The starting design is a 90-residue helical minibinder that lies against a TF-B3 domain-containing protein from Linum, using mainly its sixth helix and the loop leading into its fourth. The structures are model-generated and the effects on binding are predicted from them, so nothing here is measured.

Target sequence: MAEHAEGMPKPGRGNTSTSSVSPSFFITINPNHMKNHLVYLPTDFVFKHMKLENSTVMVYSDDGTGAWHLSFVFKQRSKSERGRGRGIFCGGWSAFCEDNSLKSGDICRFKLISRDEMEVTIERN

Starting binder: MEEEKVLLYFKTEEEREAYFRLRGKDIYPVLLRLFSEAAREGFRDEALGSAVTFLAKNPDEKRLEKIESAKSYEELRSILIDVLMELMDD

Folding the sequences together gives this model.
């Protein structure tokens, strides 16, 4: 036998398996986000990582100076669609935009910290 | 006093004028009650004022009827979010 058939050694605890990358998404701010005071989250992110029900998400600034409660709303589209809905941030979005002086073209990156907590990083354009 | 709390949802002169244009219409007492209740409880869904402003300028009888029948802030919010999503979707 070229190699023993006893199977491959299992890796020990030599790597820190807790260092996996947290799920994230980004939103490029556009005039409709500012005008209507809400924003869609990417559908694949919502489907993979969010509860498909209304909830509140705590969002923290990456420098630790701000925190916002955002209403997450999951809305079904129409009966004729295959049940896909959309996730949106609405309640608290206006205050979030004002406190962060968001302008069209800015990019907000949201990183999921836990089931209902996110950290946001803002890239100014 | 109740109107003062509702104005948290209507921050611009345009939005406030649109809201006050609804006086005398059947939806006005519903909006006044449910928004003032939400404001007292600390809810900050300011986007809903934009939806009301749009409906005041672009009436939709089916939506107005739903709003007139809303019994809770959650029902009102759901109806108004549908308006906002249509505006976002084009």
């Amino acid at each position: 036998m070229a190699e023993h058939a006893e199977g491959m050694p299992k890796p020990g605890r030599g790597n820190t398996s807790t260092s996996s990358v947290s799920p994230s998404f980004f939103i490029t701010i556009n005039p409709n986000h500012m005008k209507n005071h809400l924003v869609y989250l990417p559908t694949d992110f919502v489907f993979k990582h969010m509860k498909l029900e209304n909830s509140t998400v705590m969002v923290y600034s990456d420098d630790g100076t701000g925190a916002w409660h955002l209403s997450f709303v999951f809305k079904q589209r129409s009966k004729s669609e295959r049940g896909r809905g959309r996730g949106i941030f609405c309640g608290g979005w206006s205050a979030f935009c004002e406190d962060n002086s968001l302008k069209s073209g800015d990019i907000c990156r949201f990183k999921l910290i836990s089931r209902d907590e996110m950290e946001v990083t803002i890239e100014r354009n | 006093m109740e109107e003062e709390k509702v104005l948290l949802y209507f921050k611009t002169e345009e939005e406030r004028e649109a809201y006050f244009r609804l006086r005398g219409k059947d939806i006005y007492p519903v909006l006044l009650r449910l928004f003032s209740e939400a404001a007292r409880e600390g809810f900050r869904d300011e986007a809903l004022g934009s939806a009301v402003t749009f409906l005041a300028k672009n009436p939709d009888e089916k939506r107005l009827e739903k709003i007139e029948s809303a019994k809770s802030y959650e029902e009102l919010r759901s109806i108004l979010i549908d308006v906002l999503m249509e505006l976002m979707d084009d």

Along helix 6, the binder's I81, L84, M85 and M88 cover a patch formed by the target's L38, Y40, V73 and K75. Binder D82 makes a salt bridge with that lysine, and binder D89 hydrogen-bonds to the tyrosine. Nearby, binder R44 and D45 hydrogen-bond to the target backbone at G92 and G91, while A47 in helix 4 rests against target H37. Each variant makes one substitution in the running best, which to begin with is this design.

Given D82E, the model would expect weaker binding. The helix 6 aspartate pairs with target K75, but with glutamate there is no reliable bound arrangement. The charge is the same, so the extra methylene may put the carboxylate in an awkward place.

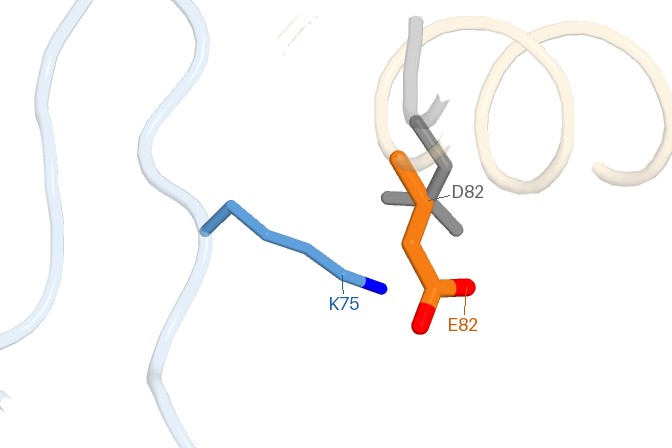
D82E beside target K75, with the old side chain in gray, the new one in orange and target residues in blue. Each close-up shows one of several predicted models, with close polar atoms joined by dashes; some don't hold up in repeat predictions, and the text doesn't count them.

If L87I is made, the binder is predicted to bind about equally well. This helix 6 leucine only grazes target N32 and N36, and isoleucine makes no consistent contact. Binder E46 picks up target H37 while binder M88 loses target N32. The position seems too peripheral for this change of shape to matter, and leucine stays.

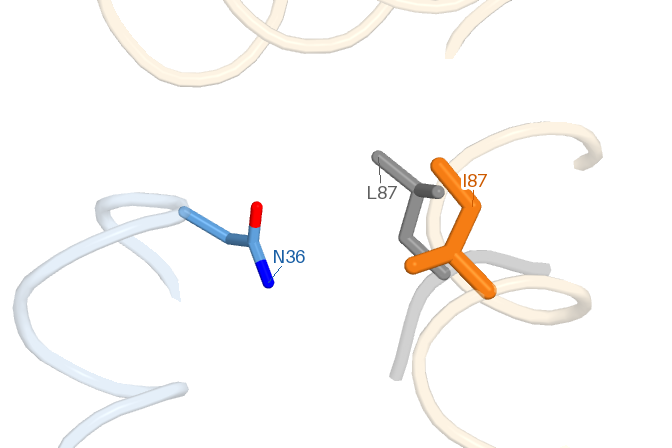
L87I near target N36.

The A47G variant is expected to associate about as readily as the running best. Removing the methyl group leaves only a faint contact with target H37, and binder E46 gains a hydrogen bond to the backbone of target S94. Either the methyl contributes little or the new bond compensates. Alanine is retained.

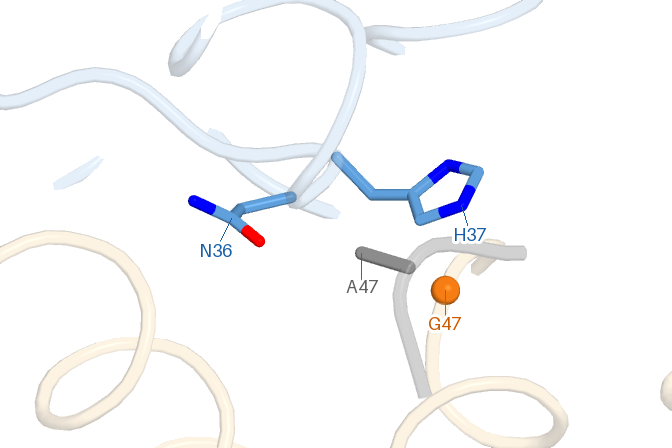
A47G with target N36 and H37.

Modeling M85A suggests that it severely impairs binding. The methionine reaches from helix 6 to target Y40, K75 and R86, and its backbone hydrogen-bonds to Y40. With alanine, the binder cannot be placed with confidence. A long, flexible, nonpolar side chain can fit between an aromatic ring and the aliphatic stems of basic residues, and a methyl group probably leaves that space empty.

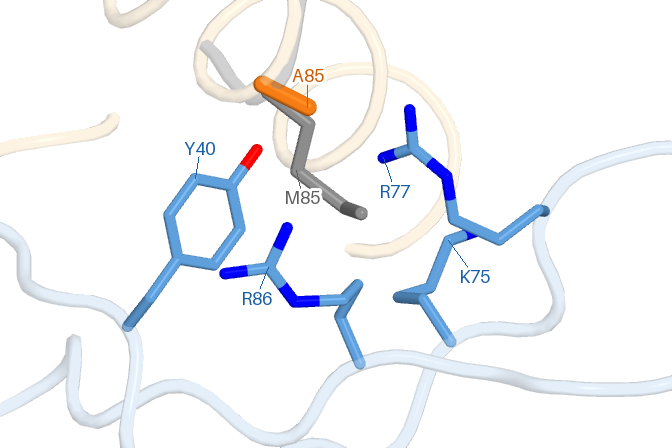
M85A laid onto the earlier design's pose, with target Y40, K75, R77 and R86.

For D82K, predicted binding is far weaker than that of the running best. The salt bridge partner of target K75 becomes another positive charge, and no dependable pose emerges. Repulsion in place of attraction is a likely contributor.

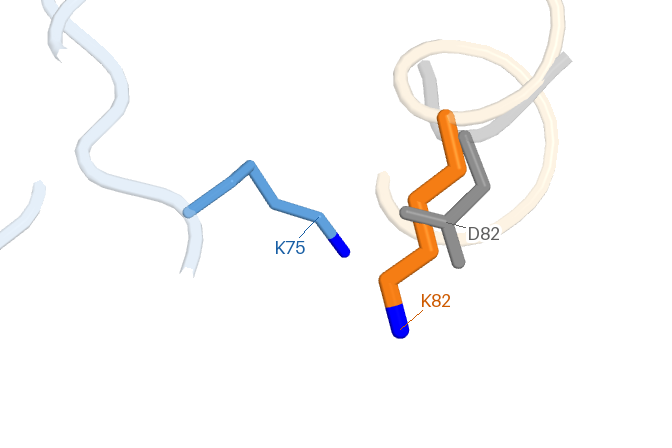
D82K laid onto the earlier design's pose, beside target K75.

Given D82L, the model would expect greatly diminished binding. Leucine is close to aspartate in shape but cannot pair with target K75, and the pose is again uncertain. Since a neutral residue also does this badly, repulsion cannot be the whole story at this position. The carboxylate itself seems to matter, ideally at aspartate's length.

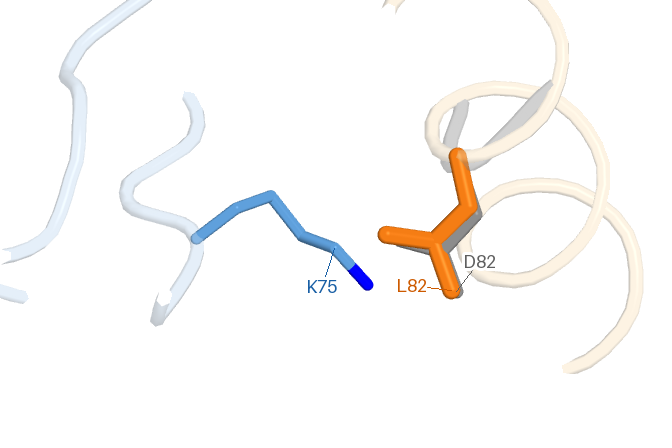
D82L laid onto the earlier design's pose, beside target K75.

If L84Y is made, the binder should bind much worse, according to the prediction. The helix 6 leucine sits against target L38, a simple hydrophobic pairing, whereas the tyrosine variant has no trustworthy docking. A rigid ring may be too bulky for the space.

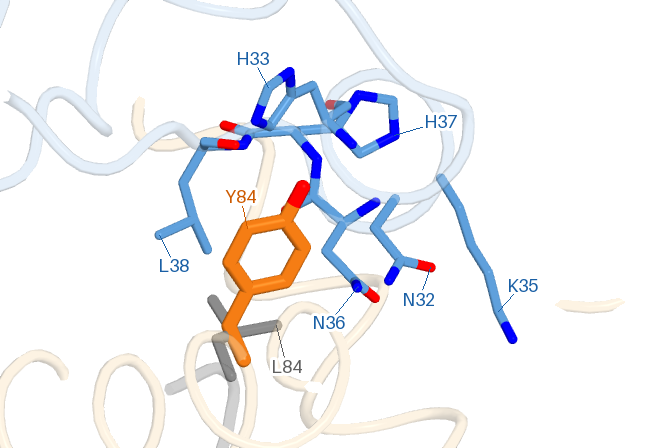
L84Y laid onto the earlier design's pose, with target N32, H33 and K35 through L38.

The L84W variant is predicted to associate less readily than the running best. It too trades the contact with target L38 for an uncertain pose. Both results suggest that aromatics fit poorly here, though the larger tryptophan costs less than tyrosine, so size alone does not set the penalty.

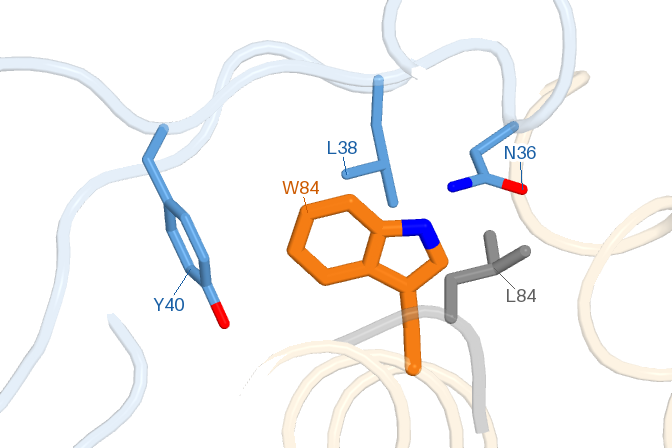
L84W with target N36, L38 and Y40.

In the model, E46R appears to enhance binding. The glutamate, at the start of helix 4, only brushes target G92 and S94. Arginine lies against H37 and S94, and binder D45 gains contact with target C90, although binder M88 loses target N32. Arginine's long stem and flat guanidinium group plausibly suit the histidine ring. This variant becomes the running best.

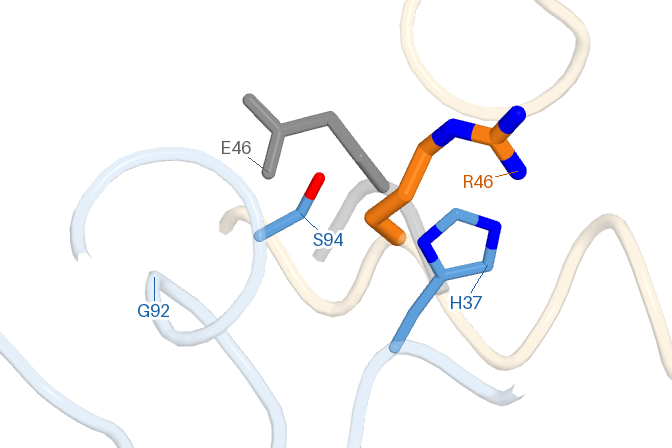
E46R with target H37, G92 and S94.

With R77A on that background, computed binding is far weaker. The binder's R77, in helix 6, rests on target V73, and the alanine variant has no well-defined pose. The arginine's aliphatic portion may cover the valine, or the side chain may help organize the binder. The modest contact does not fully explain so large a drop.

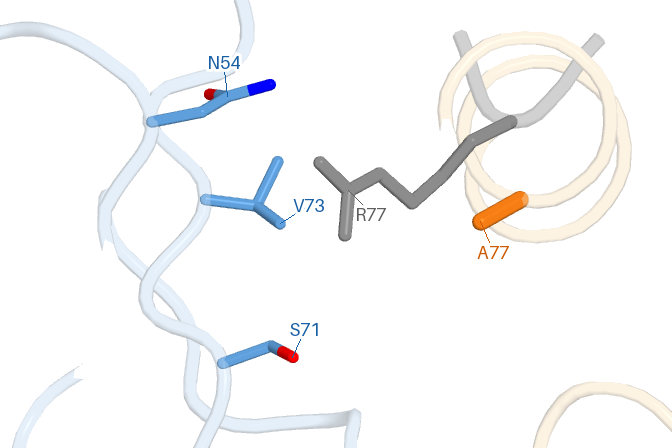
Binder R77A with target N54, S71 and V73.

Given A47N, the model would expect reduced binding. In the running best, the alanine touches both H37 and L38 of the target, while asparagine keeps only H37. A polar amide is probably a poor neighbor for the leucine.

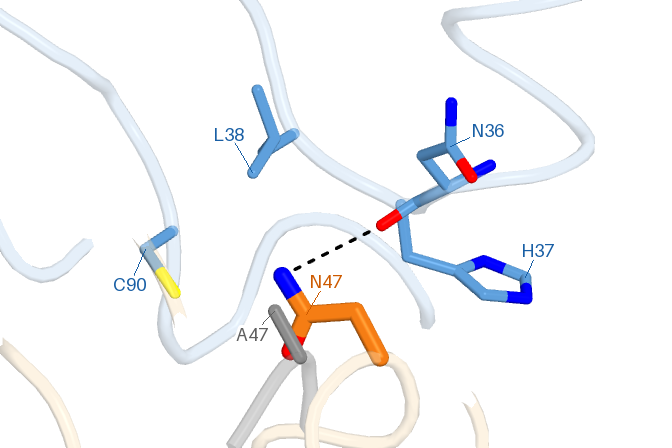
A47N with target N36, H37, L38 and C90.

If I81L is made, the binder is predicted to bind better. Isoleucine in this helix 6 position contacts target V73 and K75, while leucine in this model contacts V73 alone, so the contacts do not account for the gain. Leucine generally favors helices more than beta-branched isoleucine does, which may help. I81L joins E46R in the running best.

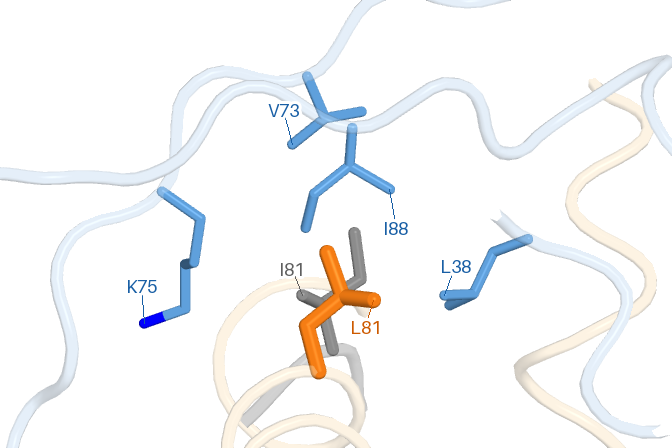
I81L with target L38, V73, K75 and I88.

The E2D variant is expected to associate about as readily as the running best. The position is in helix 1, where neither acid has any lasting contact with the target, so indifference makes sense. Glutamate stays.

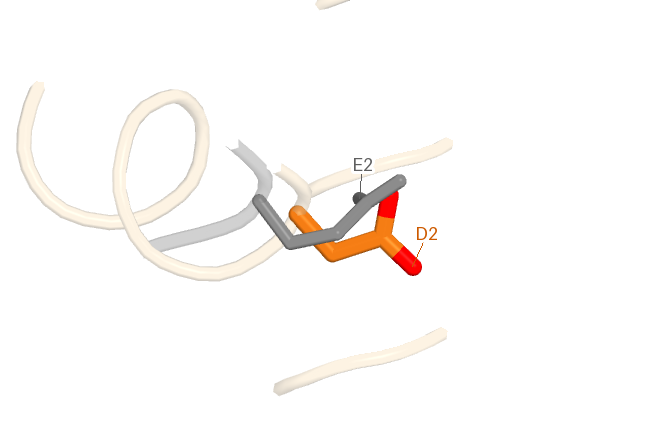
E2D, with no target residue close enough to be drawn.

Modeling R46D indicates impaired binding. Arginine's contact with target H37 gives way to an aspartate contact with S94. Elsewhere, binder D45 hydrogen-bonds to target S71, the backbone of binder S78 bonds to target K75, and binder M88 regains target N32. These additions apparently do not make up for replacing the arginine with a short acid.

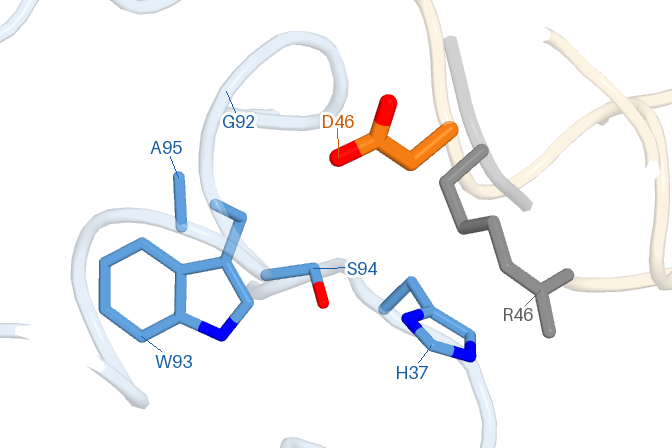
R46D with target H37 and G92 through A95.

For A47S, predicted binding is weaker than that of the running best. Serine keeps alanine's contacts with target H37 and L38, and binder R46 even gains a hydrogen bond to H37, so lost contacts are not the explanation. Together with asparagine, and with glycine being tolerated earlier, this suggests a cost for tucking a polar group into this spot.

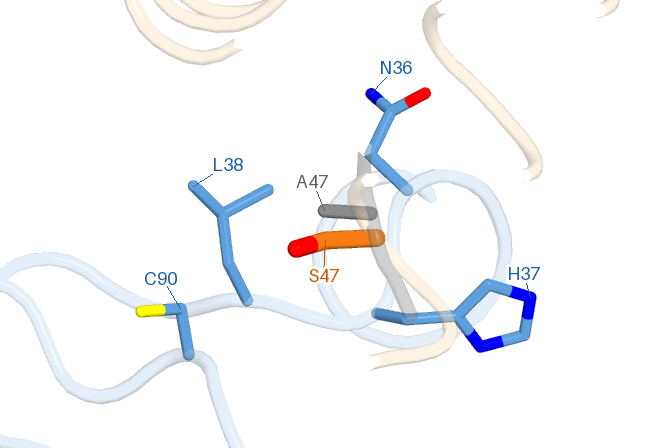
A47S with target N36, H37, L38 and C90.

Given R46E, which restores the original residue, the model would expect diminished binding. Glutamate here touches target H37 and S94 and hydrogen-bonds to the backbone of G92, while binder D45 bonds to target S71. Merely reaching the histidine is therefore not enough. Arginine outperforms both acids, perhaps through its charge or its flat head group, and it is kept.

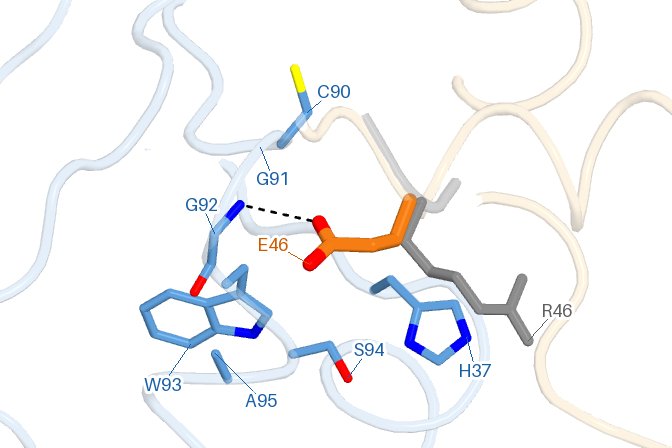
R46E with target H37, C90 and G91 through A95.

If E86D is made, the binder is predicted to bind better. The helix 6 glutamate simply lies against target K79, whereas aspartate forms salt bridges with both R77 and K79 of the target. The shorter side chain seems to hold its carboxylate where this basic loop can use it, and the substitution is carried forward.

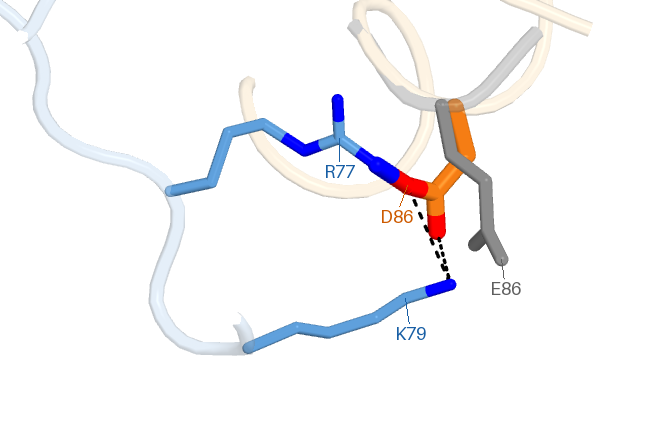
E86D with target R77 and K79.

The best design overall combines E46R, I81L and E86D. Its predicted binding is far better than that of the start, and its interface is modeled with confidence.

Final binder: MEEEKVLLYFKTEEEREAYFRLRGKDIYPVLLRLFSEAAREGFRDRALGSAVTFLAKNPDEKRLEKIESAKSYEELRSILLDVLMDLMDD

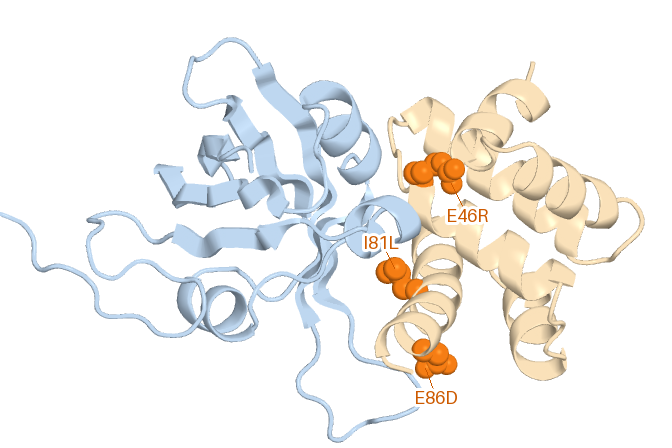
The whole final complex, with the target in pale blue, the binder in pale orange and the side chains that differ from the start as orange spheres.

For this target, the predictions favor a helix with a nonpolar face bordered by acids. On that face, the binder does best with leucine at 81 against target V73 and K75, leucine at 84 against target L38, and methionine at 85 reaching target Y40 and its neighbors. Binder R77 should stay over target V73. Binder M88 also covers target L38 and Y40, though it is untested.

Along the border, the predictions favor aspartate over glutamate both at 82, facing target K75, and at 86, facing target R77 and K79. Binder D89, also untested, engages target Y40 and R77. At the other patch, binder R44 and D45 hold the target backbone at G92 and G91, arginine is preferred at 46 beside target H37, and 47 is best left small and nonpolar.

The changes to avoid, as modeled, are losing or lengthening the acid at 82, cutting 77 or 85 down to alanine, and placing aromatics at 84, acids at 46 or polar side chains at 47. Conservative swaps at 2 and 87 make little predicted difference.